User: The target is an ArsR family regulatory protein from Bacillaceae.

Target sequence: MDYTTILRTLAEPSRFQIVKLLRKGPLTVREIAVHLHIRQPLASKHLRVLHEAGMVEFDAGSAKERK

Starting nanobody, numbered sequentially along the chain: QVQLQESGGGLVQAGGSLRLSCAASGRTLSDYVTGWFRQAPGKEREFVAAIIDDDGNTYDADSVKGRFAISRDNAKNTVYLQMNSLKPEDTAVYYCAALRVGLGRSGKPGTDYWGQGTQVTVSS

Co-folded model of the target and the binder:
């Protein structure tokens, strides 16, 4: 994996905001989409990128920050 | 647009501590994700830690978790890496890097900016 991937992942504006939201607790894809004013497929795509980068995990239908 | 200068590296015994500094000029780091990376001889450059803001939005590589802490002082436009409980395996050139949040004017990802690096050597 490219060592700069983490910076590029976090610098995308939607993913930047998703990480900040998840500091406060788990959210569903729908809740994230509502908070960001984006459609669910785009929110899901961002969450997949964050998950592949090791920053979020999924639990019981919600995304949460990976510690 | 932003220039980064690392400082604070040096020779330290195992178990010791160092604090690295990354001073930014040209632009404030408030709209940037900033991180520390390192490269040991014969190895690929690797991620160490990143900071998004002052409120504790930081991420650490597993290899340094609990030992290193990244922080930012906005008044000084400087990012720090506090390194504690240093091990010989931490020996490397440490690089500061920053990437502006957002896309460039043409919709492309922005340029990542890098310092020139500072050497940290941990002796046993």
């Amino acid at each position: 994996m490219d060592y700069t991937t983490i910076l590029r992942t976090l610098a995308e504006p939607s993913r930047f905001q998703i990480v900040k939201l998840l500091r406060k607790g788990p959210l569903t894809v729908r809740e994230i989409a509502v908070h960001l004013h984006i459609r669910q497929p785009l929110a899901s795509k961002h969450l997949r990128v964050l998950h592949e980068a090791g920053m979020v995990e999924f639990d019981a239908g919600s995304a949460k920050e990976r510690k | 647009q932003v220039q980064l200068q690392e400082s604070g590296g040096g020779l330290v015994q195992a178990g010791g501590s160092l604090r690295l500094s990354c001073a930014a000029s040209g632009r404030t780091l408030s709209d940037y994700v900033t991180g520390w990376f390192r490269q040991a001889p014969g190895k690929e450059r690797e991620f160490v830690a990143a900071i998004i803001d002052d409120d504790g939005n930081t991420y650490d590589a597993d290899s340094v978790k609990g030992r290193f802490a990244i922080s930012r002082d906005n008044a000084k436009n400087t990012v720090y890496l506090q390194m504690n409980s240093l091990k010989p395996e931490d020996t490397a050139v440490y690089y500061c890097a920053a990437l502006r949040v957002g896309l460039g004017r043409s919709g492309k990802p922005g340029t990542d900016y890098w310092g020139q690096g500072t050497q940290v050597t941990v002796s046993s």

Model: All structures and binding outcomes here are predictions from modeled complexes, not measurements.

User: The first variant is G56V/A97L. Binder G56 in CDR2 hydrogen-bonds through its backbone to target R23, and A97 in CDR3 grazes target L7. What happens?

Model: The pair is predicted to be damaging, and no reliable pose emerges. Either larger side chain may crowd the interface. The starting design remains the running best.

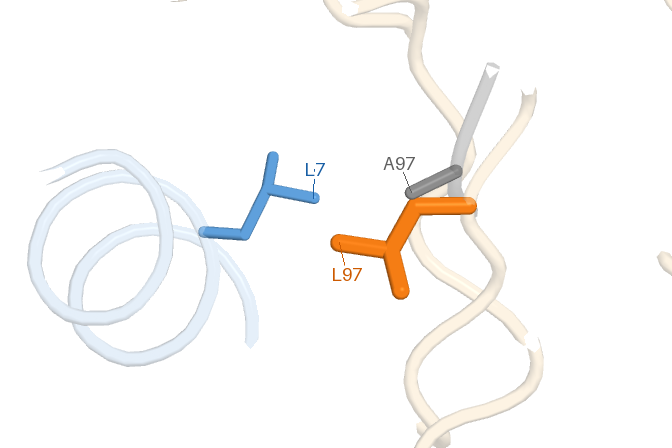
A97L beside target L7, with old side chains gray, new ones orange and target residues blue. The close-ups each come from a single predicted structure, whose polar contacts are dashed; the discussion ignores those that don't recur across predictions.

User: What about N57S/T111V? N57 in CDR2 lies against target R23 and hydrogen-bonds to it, while T111 in CDR3 has no steady contact.

Model: This is a predicted gain and becomes the running best. S57 contacts and hydrogen-bonds to target K20, and V111 rests on target T4. Binder G110 adds a backbone hydrogen bond to T4, though D112 loses its salt bridge with target R8. A closer fit around T4 may help, but neither edit is isolated.

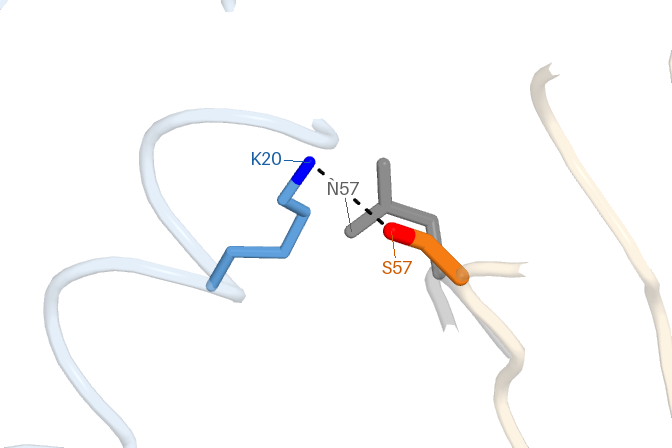
N57S with target K20.

User: Next is I52S/G110H. I52 in CDR2 sits against target L10 and F16, and G110 has that backbone bond to T4.

Model: A large loss is predicted, with no dependable pose. Serine probably leaves a hydrophobic patch uncovered, and histidine may not fit where glycine does.

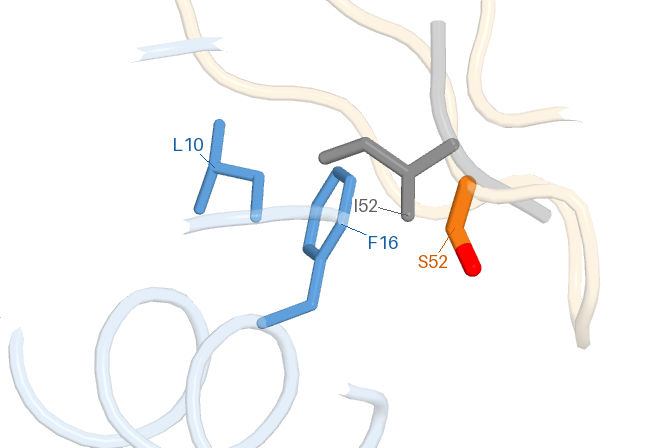
I52S with target L10 and F16.

User: And S57W/G107Q? S57 bonds to target K20, and G107 in CDR3 brushes target R8.

Model: These are predicted to be very damaging. W57 spreads over target L10, F16, V19, K20 and R23, while Q107 holds no contact. The pose shifts, and binder V33 in CDR1 loses target L7 and A11. The bulky ring may gain its contacts by displacing the binder.

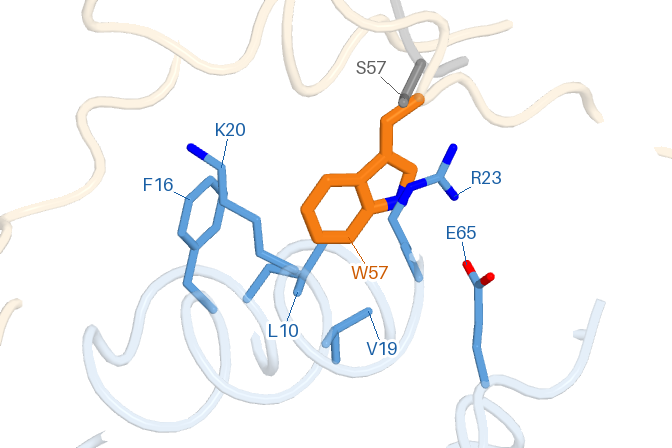
S57W among target L10, F16, V19, K20, R23 and E65.

User: D55N/Y59Q changes two CDR2 residues. D55 forms a salt bridge with target K20, and Y59 covers target I6, L10, V19 and M55.

Model: The predicted loss is large, and the pose is uncertain. Glutamine is likely a poor substitute for an aromatic ring on that nonpolar surface, though the lost charge could also matter.

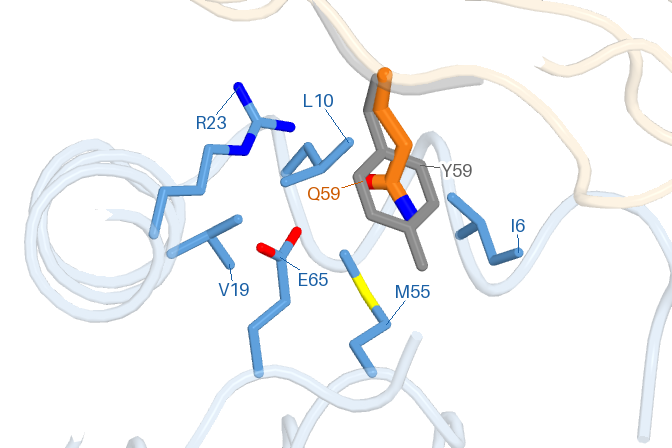
Y59Q near target I6, L10, V19, R23, M55 and E65.

User: How does G104Q/R105E fare in CDR3? G104 skims target E12, while R105 leans on target A11 and makes a backbone hydrogen bond to target R15.

Model: It gives a predicted loss. Q104 only grazes target R8 and A11, and E105 has no stable contact. Binder Y59 also loses target V19, and G110 its bond to T4, suggesting a disturbance beyond the edited sites.

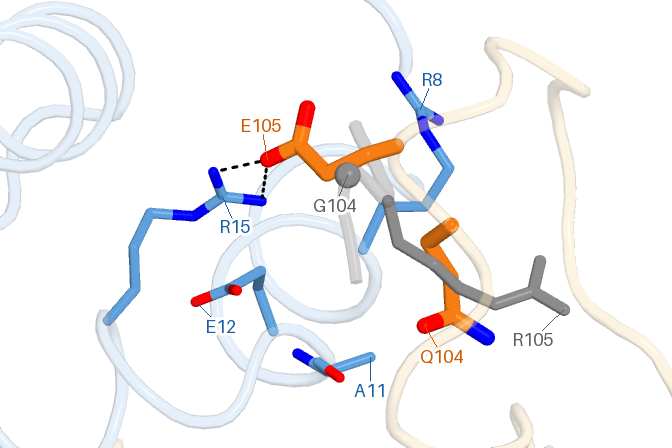
G104Q/R105E with target R8, A11, E12 and R15.

User: Consider G102Y/P109H, also in CDR3. G102 makes a backbone-to-backbone hydrogen bond with target A11, and P109 lightly touches target D2, T4 and R8.

Model: The variant is predicted to be strongly damaging and has no convincing pose. A backbone lying so close to the target helix may leave no room for tyrosine, but histidine could share the blame.

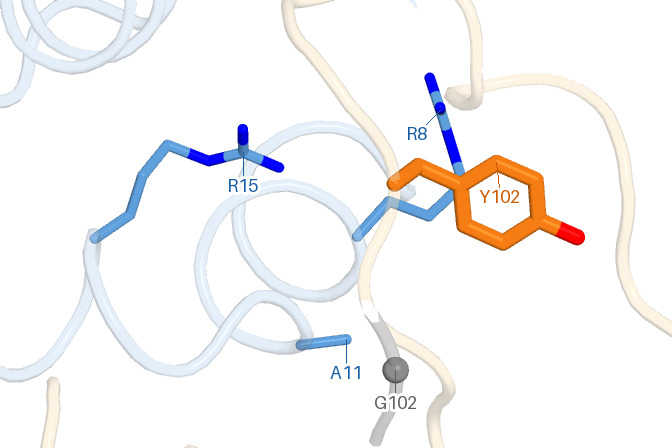
G102Y near target R8, A11 and R15.

User: What of D53N/G104S? D53 in CDR2 forms a salt bridge with target K20, and G104 skims target E12.

Model: Here the prediction is a large loss. Neither new residue keeps a steady contact. Removing a negative charge beside a basic patch is a plausible cause, as is losing glycine's flexibility.

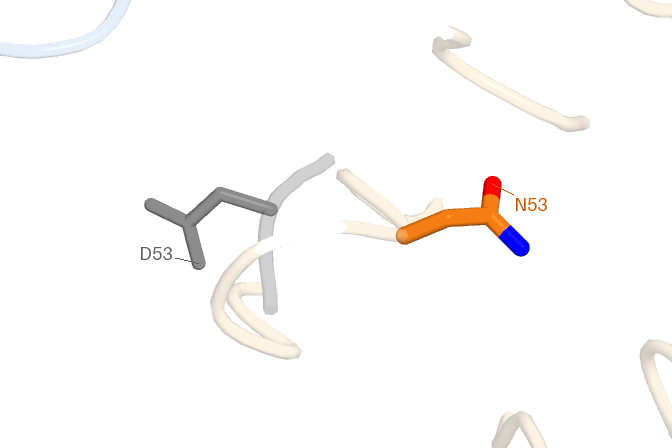
D53N, with no target residue close enough to be drawn.

User: G102K/G104H replaces both the glycine bonded to target A11 and the one near target E12. What follows?

Model: A predicted loss, in a different pose. K102 forms a salt bridge with target D59 and a backbone bond with target E57, while H104 bonds to target M55 and E57. These new partners apparently do not make up for the original arrangement.

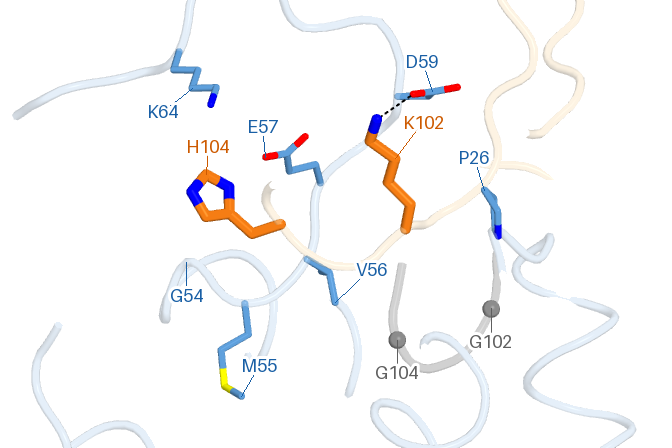
G102K/G104H with target P26, M55, E57, D59 and their neighbors.

User: Then there is L103N/P109S in CDR3. L103 rests on target P13, and P109 lightly touches target D2, T4 and R8.

Model: This pair is predicted to be highly advantageous and becomes the running best. N103 has no steady contact, but S109 hydrogen-bonds to target Y3 and, through its backbone, to T4, which G110 releases. In CDR2, D53 gains a salt bridge with target R23, and G56 and S57 hydrogen-bond to it. Serine offers a hydroxyl and a backbone NH that proline lacks, which may anchor the loop, although L103N could contribute too.

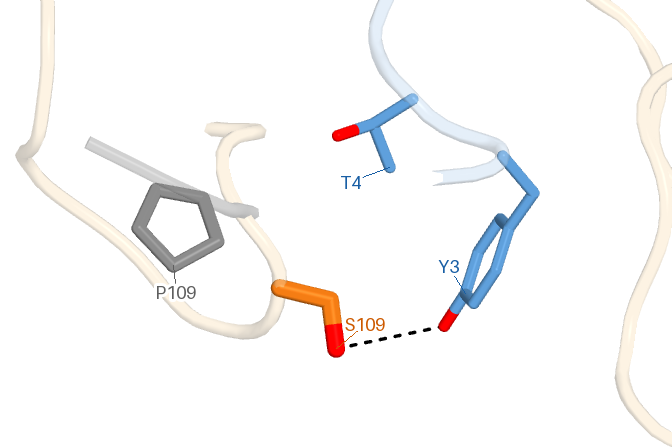
P109S with target Y3 and T4.

User: What does S109V/V111T do? S109 has those bonds to target Y3 and T4, and V111 sits on T4.

Model: It is predicted to be damaging. V109 lies against target R8 instead, T111 makes no lasting contact, and binder V101 loses target P13. The result fits a preference for hydrogen bonding at 109 and nonpolar contact at 111, without separating the two.

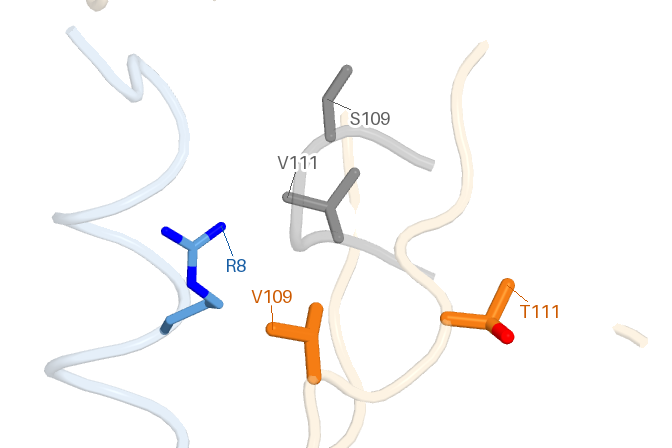
S109V/V111T with target R8.

User: And D55G/R105Y? In the running best, D55 forms a salt bridge with target R23, and R105 just brushes target R8.

Model: The edits are predicted to be tolerated, with essentially no change, so the running best stays. G55 only grazes R23, and Y105 has no steady contact. The D55 bridge seems dispensable, perhaps because binder D53 also pairs with R23.

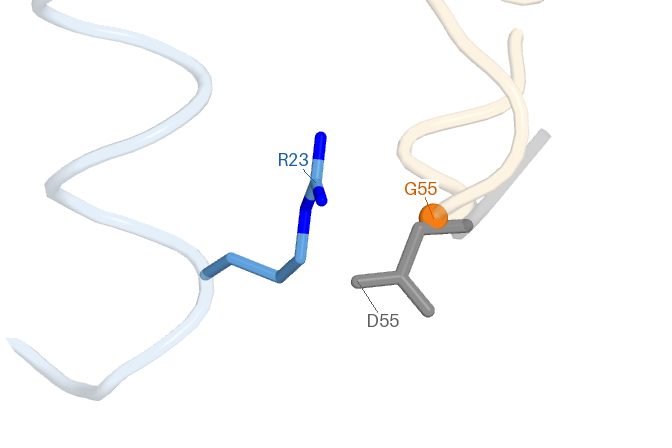
D55G with target R23.

User: V33F/G35M is in CDR1. V33 nestles against target L7, L10, A11 and F16, and G35 is at the edge of L7.

Model: The models predict a large loss and settle on no trustworthy pose. Both replacements are hydrophobic, so the likelier problem is too much bulk in a snug space.

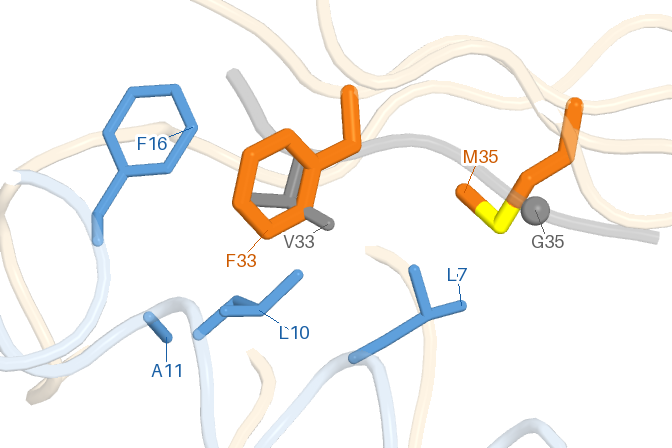
V33F/G35M with target L7, L10, A11 and F16.

User: How about T34P/S109T? T34 in CDR1 grazes target L7, and S109 bonds to target Y3 and T4.

Model: This is predicted to be severely damaging, with the pose unresolved. Threonine retains a hydroxyl, whereas proline may disrupt the strand next to binder V33. That makes T34P the stronger suspect, though the edits are not tested apart.

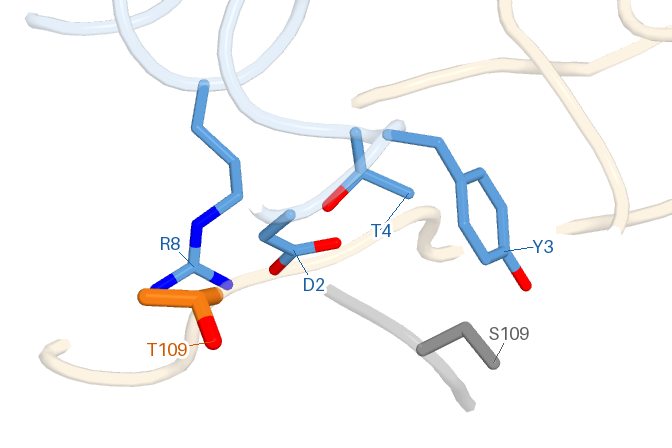
S109T near target D2, Y3, T4 and R8.

User: Next comes G56R/L99V. The G56 backbone bonds to target R23, and L99 in CDR3 contacts target L7, R8 and A11.

Model: The outcome is a large predicted loss. R56 lies against R23 without the bond, and V99 keeps L7 and A11 but misses R8. The CDR2 salt bridges rearrange, and binder S109 loses its bond to T4. Like charges side by side and a shorter side chain at 99 may both hurt.

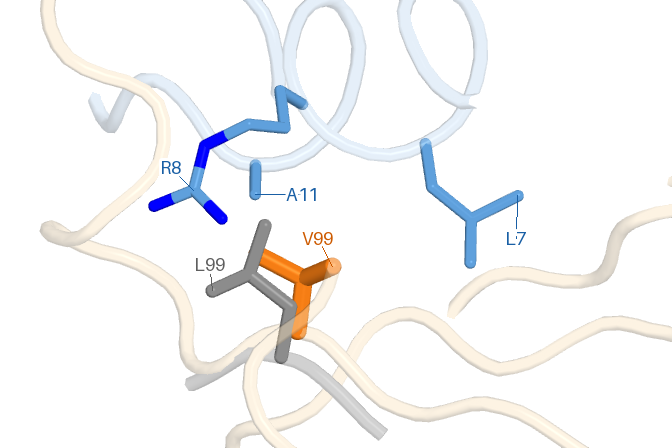
L99V with target L7, R8 and A11.

User: What about T34V/G35D, where both original residues have only marginal contact with target L7?

Model: Heavy damage is predicted, and no clear pose forms. Aspartate may bury a charge beside that leucine, or either edit may disturb the nanobody's fold.

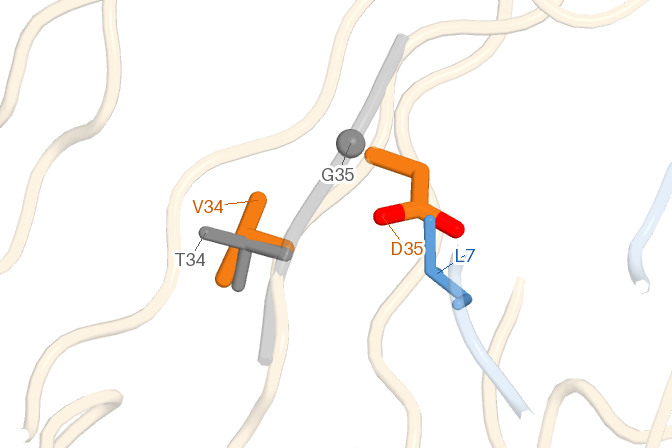
T34V/G35D near target L7.

User: Take I52Q/G110Y. I52 now covers target L10, F16 and V19, while G110 brushes target T4 and R8.

Model: The pair brings a large predicted loss. Q52 keeps only F16, and Y110 still makes just glancing contact. Binder D53 and G56 lose their bonds to target R23, and S109 its bond to T4. As with I52S, a polar residue probably suits this patch poorly, but both variants also replace G110.

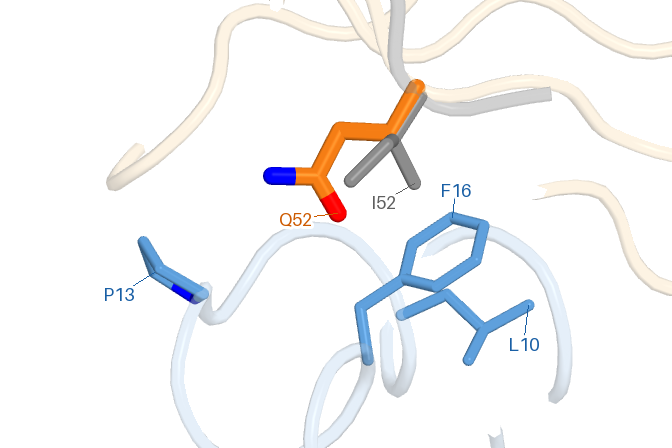
I52Q with target L10, P13 and F16.

User: And G56N/S109D? G56 has its backbone bond to target R23, and S109 bonds to target Y3 and T4.

Model: It is predicted to be damaging. D109 preserves both bonds and also rests on Y3, while N56 barely reaches R23. The lost bond at 56 is the more visible explanation, though the new charge at 109 may cost something too.

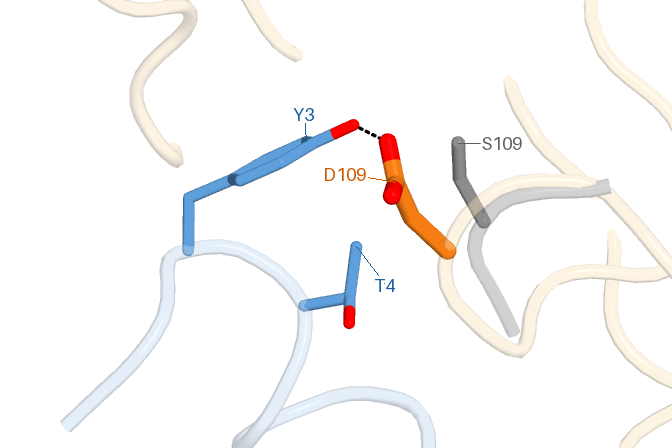
S109D with target Y3 and T4.

User: Which design is best overall, and what does this target want?

Model: The best carries N57S/L103N/P109S/T111V, a large predicted gain over the start, with a confidently modeled interface.

Final sequence: QVQLQESGGGLVQAGGSLRLSCAASGRTLSDYVTGWFRQAPGKEREFVAAIIDDDGSTYDADSVKGRFAISRDNAKNTVYLQMNSLKPEDTAVYYCAALRVGNGRSGKSGVDYWGQGTQVTVSS

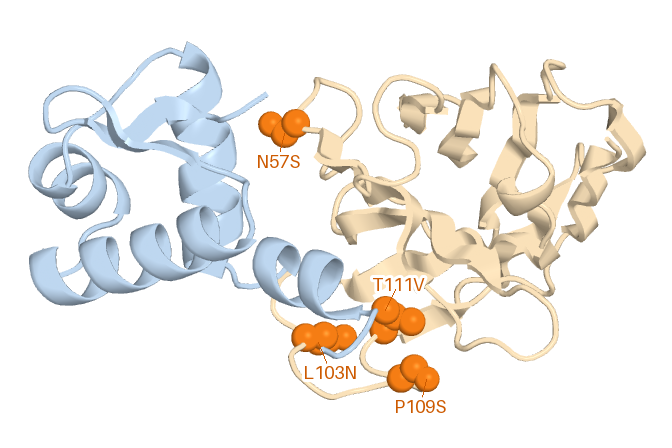
The final complex, with the target pale blue, the binder pale orange and side chains that differ from the start as orange spheres.

The predictions favor closely fitted nonpolar side chains over the target's helical face. Binder V33, I52, Y59, L99 and V101 together cover target L7, L10, A11, P13, F16, V19 and M55. Framework F37, R45 and W114 meet target Y3, and F47 meets target I6.

Around that core, they favor small or acidic residues. Binder D53, G56 and S57 engage target R23, with S57 also bonding to target E65, while the D55 charge appears optional. In CDR3, the predictions favor glycine at 102 against target A11, serine at 109 for target Y3 and T4, and valine at 111 on T4.

They disfavor polar replacements at binder positions 52 and 59, added bulk at 33, 35 and 57, a shorter side chain at 99, and changes to T34 or to the glycines at 56, 102, 104 and 110. Because every variant pairs two edits, these preferences at single positions remain inferences.